# Designing a minibinder against a Chloroflexota response regulator receiver protein

Target, a response regulator receiver protein from Chloroflexota: MSRPKILIVDDNPVALSLMRDTLELEESYEVLTTSDPREVLQLCREQLPDLVLMDLQMPKMDGYEVTRRLKADARTRDIPVVALTASRLSVEDMGRAMEAGCAGYLQKPVPRSLLLEAVQRYLRRQTTR

Starting binder: MTEDERVIAELRALRERLKKSTISKWEKLKQAVDFHNEAPKFVQENVEFYEVLQDILDDIKNQ

Structure prediction before any mutation:
Amino acid sequence: MSRPKILIVDDNPVALSLMRDTLELEESYEVLTTSDPREVLQLCREQLPDLVLMDLQMPKMDGYEVTRRLKADARTRDIPVVALTASRLSVEDMGRAMEAGCAGYLQKPVPRSLLLEAVQRYLRRQTTR
Amino acid sequence: MTEDERVIAELRALRERLKKSTISKWEKLKQAVDFHNEAPKFVQENVEFYEVLQDILDDIKNQ
Repeated sequence: MSRPKILIVDDNPVALSLMRDTLELEESYEVLTTSDPREVLQLCREQLPDLVLMDLQMPKMDGYEVTRRLKADARTRDIPVVALTASRLSVEDMGRAMEAGCAGYLQKPVPRSLLLEAVQRYLRRQTTR
Repeated sequence: MTEDERVIAELRALRERLKKSTISKWEKLKQAVDFHNEAPKFVQENVEFYEVLQDILDDIKNQ
């Protein structure tokens, strides 16, 4: 059986490597990464990940816009997106994430136990269509 | 009781209070965010906090 596929979107290479390594050590997930938000829609169309972890603050295109594009496309709109932020939590930013279509919201750095719990939580909400 | 244990107890008290409260879901979110932003890092990273947060966000999405 194929392992659940997780796409991590973050322009910070240290954050990408840490989250990738954490998930790969579980040996339960296939992990894809990108640091280029412009690739995300195409990667999701081609690879159909079961979950996207989305950095909201990226320089070329913000994660809110990428999320809106994923949710506007019939092929990708059912893929859950969990927002990641380096900023302090705020009601305003969470509202924007929910309006863009995010299923959840985490503050970076995301320690191992929180990352694993979040992945399990959002994958379990998936149903085969 | 250590400081860590005391703050976790405060988180659990917050969870119960918000569960019983009739204030708006957005005000519940604000109280959870304020608690997080004032808490020590180990609470900010705590899975139980994010359970509280996600329950509120789920309620907001279902309106």

All structures and binding outcomes here are computed, not measured.

## Step 1: p.Leu29Phe

Statement: p.Leu29Phe would impair recognition of the target. True?

Result: True, recognition is predicted to suffer. In binder helix 2, Leu29 rests against target Val91 and Met94, whereas Phe meets Met98 instead. Binder Phe49 and Leu53 also lose contacts, so the bulkier ring may unsettle the surrounding fit. Leu stays.

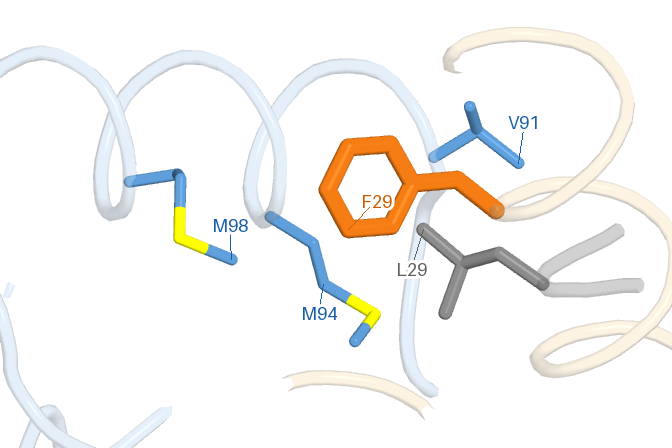
p.Leu29Phe beside target Val91, Met94 and Met98, with the old side chain gray, the new one orange and target residues blue. In every panel, a dashed line is a polar contact in that particular model; the text counts only contacts that most of the models share.

## Step 2: p.Leu53Lys

Does p.Leu53Lys make this a better binder?

Result: Yes, a far better one in the model. Leu53, in helix 4, lies against target Met94, while Lys only grazes target Leu89. Binder His36 gains a hydrogen bond to target Gln107, but other bonds disappear, and the contacts do not explain so large a gain. This becomes the working design.

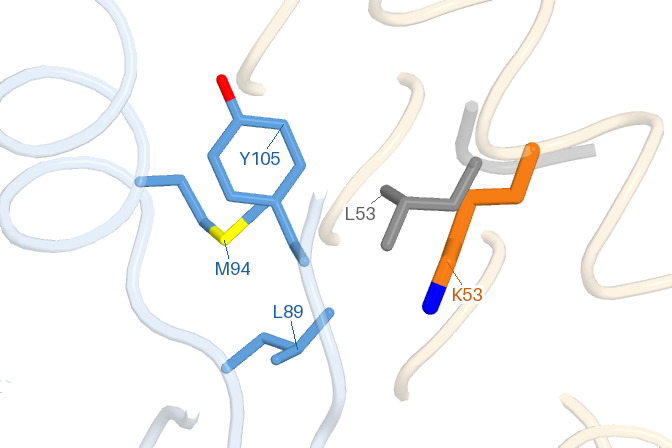
p.Leu53Lys near target Leu89, Met94 and Tyr105.

## Step 3: p.Glu51Arg

Can you tell whether p.Glu51Arg damages the interface?

Result: No damage; binding is predicted to benefit. Glu51, in helix 4, pairs with target Arg121 but sits close to the negative target Glu117. Arg forms a salt bridge with Glu117 instead. Relief of the like-charge repulsion is a plausible cause, and the replacement is kept.

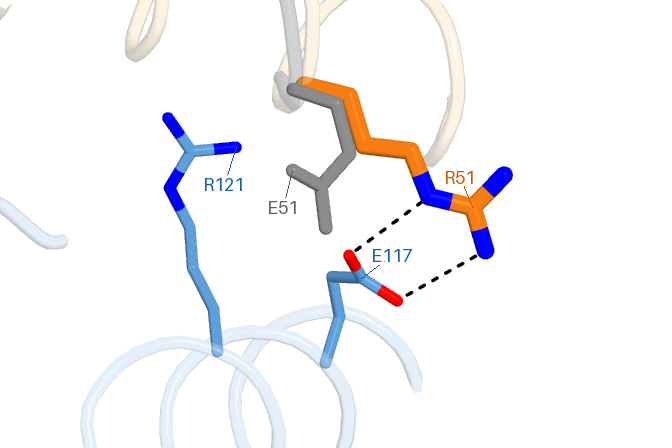
p.Glu51Arg with target Glu117 and Arg121.

## Step 4: p.Asn37Ser

Is binding gained or reduced with p.Asn37Ser?

Result: Reduced, by prediction. Asn37, in helix 2, leans on target Arg88 and hydrogen-bonds to the backbone of target Leu89. Ser seems too short to hold this loop, and neighboring binder His36 loses its contacts too. Asn stays.

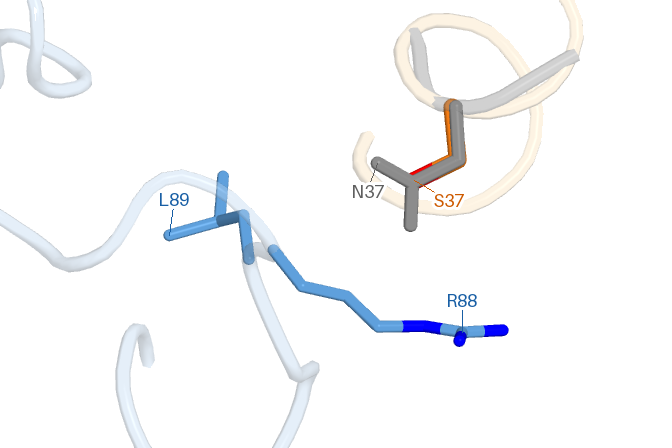
p.Asn37Ser at target Arg88 and Leu89.

## Step 5: p.Asp58Glu

Thinking about p.Asp58Glu for the binder. Worth it?

Result: Not for binding; little change is expected. Both acids form a salt bridge from helix 4 to target Arg121. The longer Glu adds a hydrogen bond to target Tyr122 without evident benefit, so Asp remains.

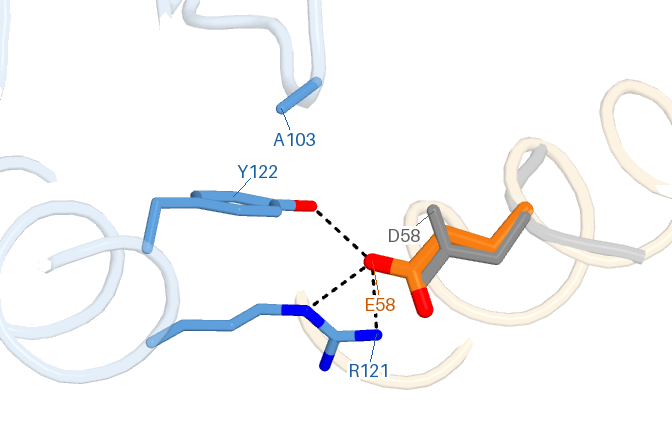
p.Asp58Glu near target Ala103, Arg121 and Tyr122.

## Step 6: p.His36Asn/p.Leu57Phe

What happens to binding when the binder carries p.His36Asn/p.Leu57Phe?

Result: Predicted binding improves. In helix 4, Phe57 keeps Leu's contacts with target Met94 and Tyr105 and extends to Met98, Ala103 and Gly104. In helix 2, Asn36 still touches target Leu89 but drops the hydrogen bond to target Gln107, which binder Gln44 now engages. Fuller hydrophobic packing may help, but neither replacement is tested alone. Both join the working design.

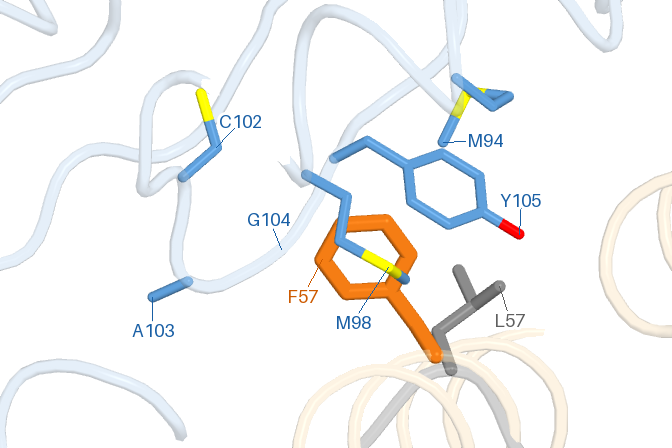
p.Leu57Phe among target Met94, Met98, Ala103, Gly104 and Tyr105.

## Step 7: p.Lys41Arg/p.Tyr50Glu

Statement: p.Lys41Arg/p.Tyr50Glu would impair recognition of the target. True?

Result: True, modelled recognition is impaired. Position 41, in helix 3, only skims the target as Lys or Arg. Tyr50, in helix 4, hydrogen-bonds to the target's Tyr105 backbone and nestles among Tyr105, Leu106, Leu114, Glu117 and Ala118; Glu retains only Leu114. Trading that ring for an acid looks costly, though its effect is not isolated. Neither is kept.

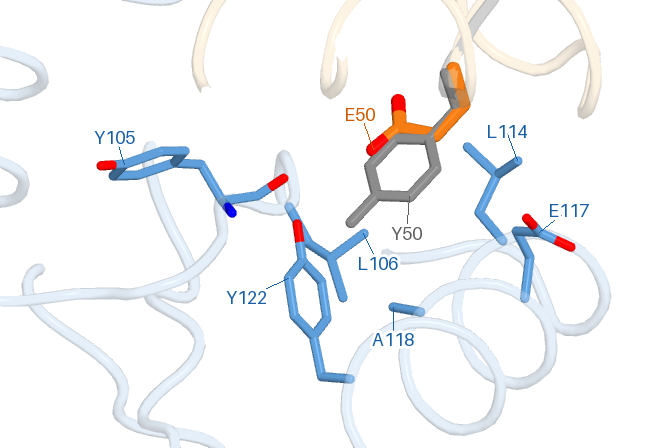
p.Tyr50Glu among target Tyr105, Leu106, Leu114, Glu117 and Ala118.

## Step 8: p.Asn37Phe/p.Arg51Lys

Does p.Asn37Phe/p.Arg51Lys make this a better binder?

Result: No, a far worse one is predicted. Phe37 cannot make Asn's hydrogen bond to the target's Leu89 backbone and lies against Ser87 and Gln107 instead. Binder Val33 and Asn36 also let go of Leu89. Lys51 touches target Glu117 without Arg's salt bridge. This step alone cannot divide the blame, and both are dropped.

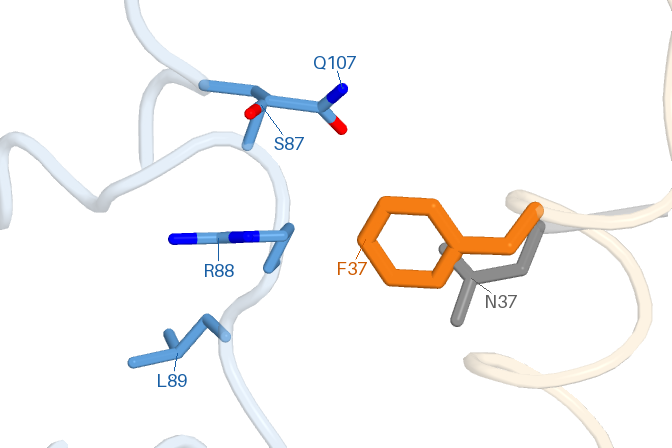
p.Asn37Phe near target Ser87, Arg88, Leu89 and Gln107.

## Step 9: p.Arg51Gln

Can you tell whether p.Arg51Gln damages the interface?

Result: No damage; predicted binding holds. Gln exchanges the salt bridge to target Glu117 for hydrogen bonds to target Glu117 and Arg121. A positive charge appears unnecessary here, but with nothing gained, Arg stays.

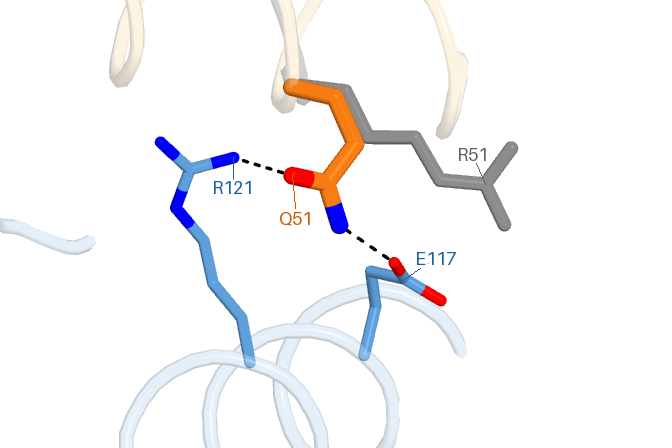
p.Arg51Gln with target Glu117 and Arg121.

## Step 10: p.Val33Ile

Is binding gained or reduced with p.Val33Ile?

Result: Neither; the prediction is about the same. From helix 2, both branched side chains cover target Leu89, Val91 and Met94, though Ile loses target Ser90. This greasy patch seems to accept the extra carbon without rewarding it. Val stays.

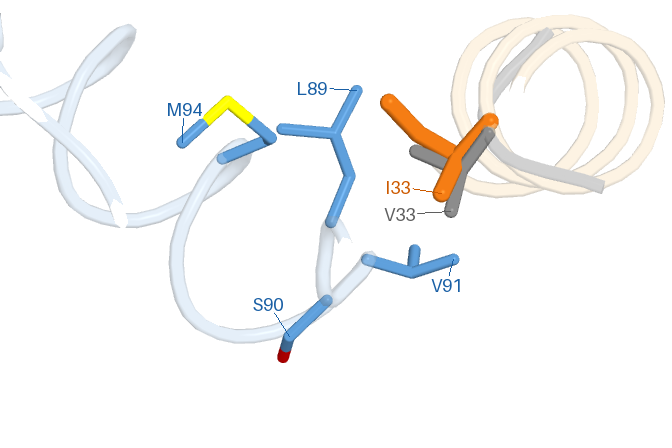
p.Val33Ile against target Leu89, Ser90, Val91 and Met94.

## Step 11: p.Lys53Trp

Thinking about p.Lys53Trp for the binder. Worth it?

Result: Probably not; binding is predicted to fall. In the working design, Lys53 lies along target Tyr105 and hydrogen-bonds to target Gln107. Trp adds contacts with target Leu89 and Met94 but loses that bond, while binder Tyr50 and Phe57 part from Tyr105. Since Leu also trails Lys, a flexible side chain with a polar tip may suit this spot. Lys stays.

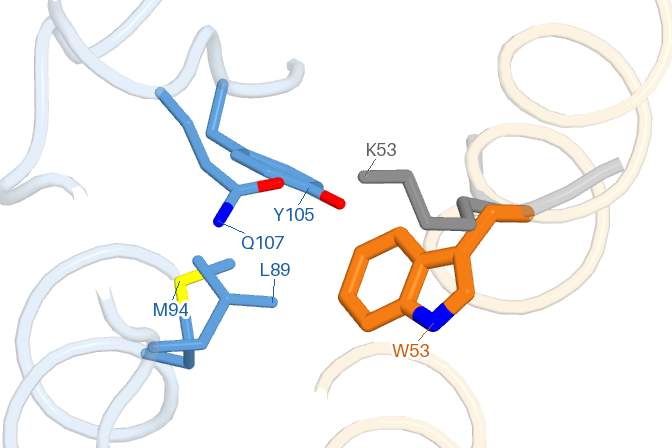
p.Lys53Trp near target Leu89, Met94, Tyr105 and Gln107.

## Step 12: p.Gln54Glu/p.Asp55Trp

What happens to binding when the binder carries p.Gln54Glu/p.Asp55Trp?

Result: Predicted binding deteriorates sharply. Both sit in helix 4. Glu54 keeps a hydrogen bond to target Tyr122 and pairs with target Arg121, but lacks Gln's donor group and loses the bond to the target's Tyr105 backbone. Trp55 gives up Asp's salt bridge to Arg121 and finds no lasting partner. Either loss could matter, and neither replacement is kept.

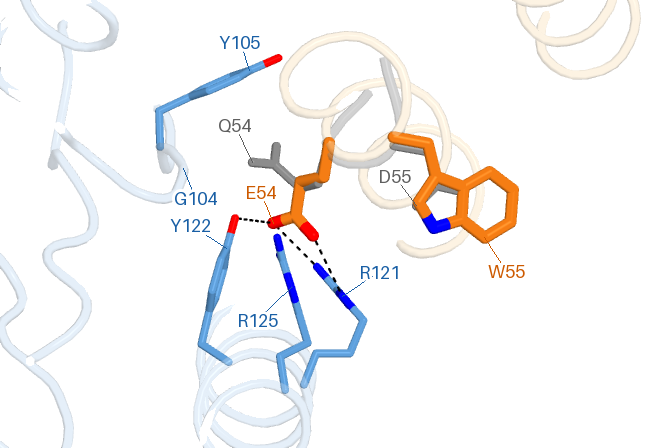
p.Gln54Glu/p.Asp55Trp near target Tyr105, Arg121 and Tyr122.

## Step 13: p.Arg51Lys

Statement: p.Arg51Lys would impair recognition of the target. True?

Result: Not true; predicted recognition stays steady. Lys still touches target Glu117, without the salt bridge. Because this replacement is harmless alone, p.Asn37Phe is the likely cause of the large loss in step 8. Arg stays.

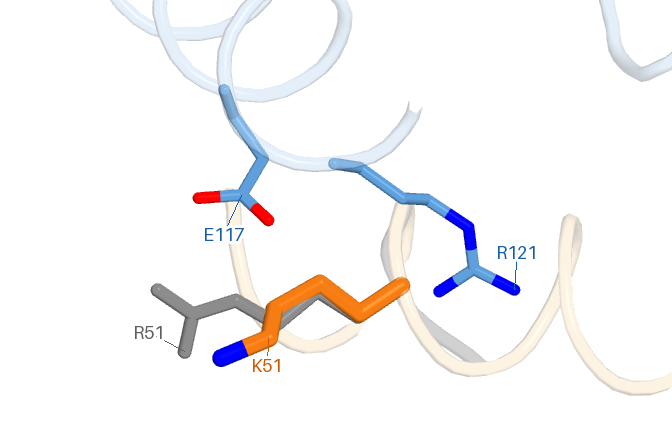
p.Arg51Lys with target Glu117 and Arg121.

## Step 14: p.Gln44Phe

Does p.Gln44Phe make this a better binder?

Result: No, the model rates it far worse. Gln44, in helix 3, hydrogen-bonds to target Gln107, which a Phe side chain cannot do. The variant cannot be placed reliably on the target, so its contacts are unknown and the cause is uncertain. Gln stays.

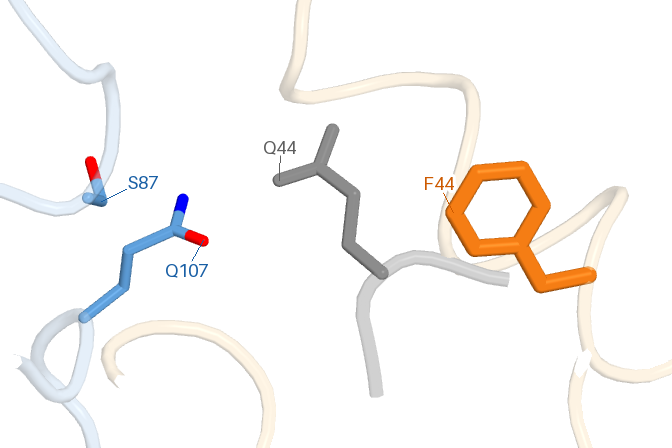
p.Gln44Phe, laid onto the earlier design's pose, near target Ser87 and Gln107.

## Step 15: p.Arg51Ile

Can you tell whether p.Arg51Ile damages the interface?

Result: No damage; binding is expected to hold. Ile rests on target Glu117 with no polar bond at all. With Arg, Gln, Lys and Ile all comparable, the gain in step 3 probably comes from removing the acid. Arg stays.

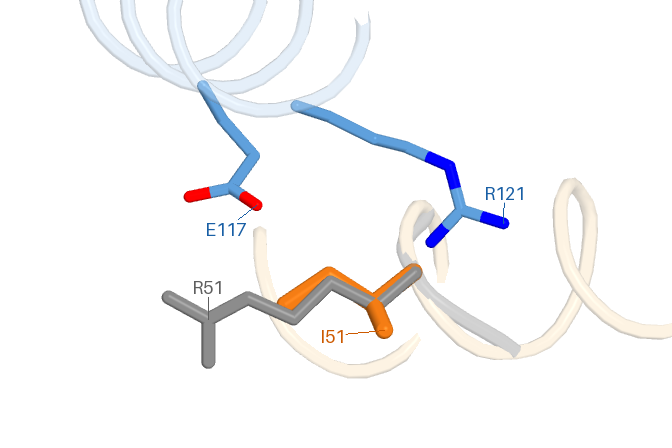
p.Arg51Ile with target Glu117 and Arg121.

## Step 16: p.Phe57Trp

Is binding gained or reduced with p.Phe57Trp?

Result: Neither; computed binding is essentially unchanged. Trp keeps Phe's contacts, reaches target Ala97 and Cys102, and hydrogen-bonds to the target backbone at Cys102 and Ala103. The contacts do not explain why these additions bring no gain. Phe stays.

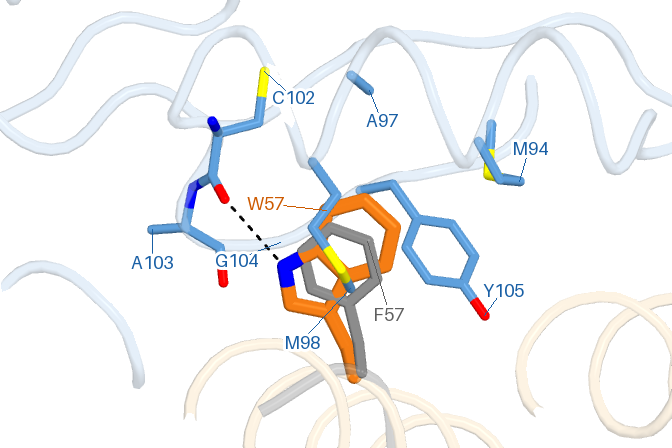
p.Phe57Trp among target Met94, Ala97, Met98, Cys102, Ala103 and Tyr105.

## The final design

The best design carries p.His36Asn/p.Glu51Arg/p.Leu53Lys/p.Leu57Phe. It is predicted to bind far better than the starting binder, and its interface is modelled with confidence.

Final binder: MTEDERVIAELRALRERLKKSTISKWEKLKQAVDFNNEAPKFVQENVEFYRVKQDIFDDIKNQ

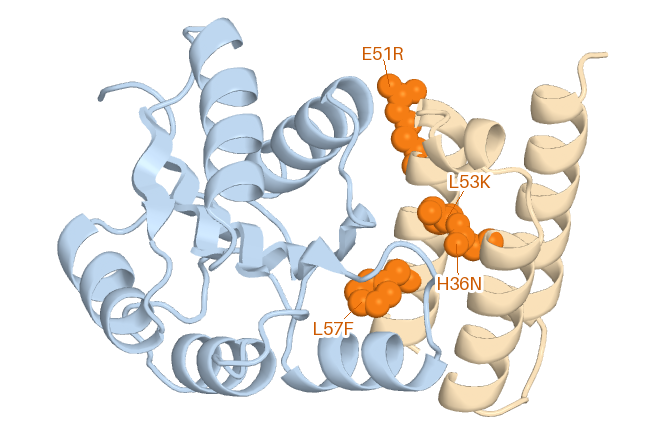
The final complex, with the target pale blue, the binder pale orange and side chains that differ from the start as orange spheres.

## What this target wants from a binder

The predictions favor moderately sized hydrophobic side chains over the target's Leu89, Val91, Met94 and Met98: Leu at binder position 29, and Val or Ile at 33. Phe or Trp suits binder position 57, beside the target strand containing Tyr105. The best design also keeps Tyr50, whose ring spans that strand and the helix containing target Leu114.

Around these patches, the predictions favor polar partners: binder Asn37 for the target's Leu89 backbone, and binder Gln44 and Lys53 for target Gln107. Near target Arg121, binder Gln54 and Asp55 are best retained, though tested only together, and either acid serves at 58. Binder position 51 accepts varied side chains but appears to disfavor an acid beside target Glu117.

The models argue against Phe at binder positions 29, 37 and 44, Ser at 37, and Leu or Trp at 53. Extra contacts alone do not guarantee better predicted binding.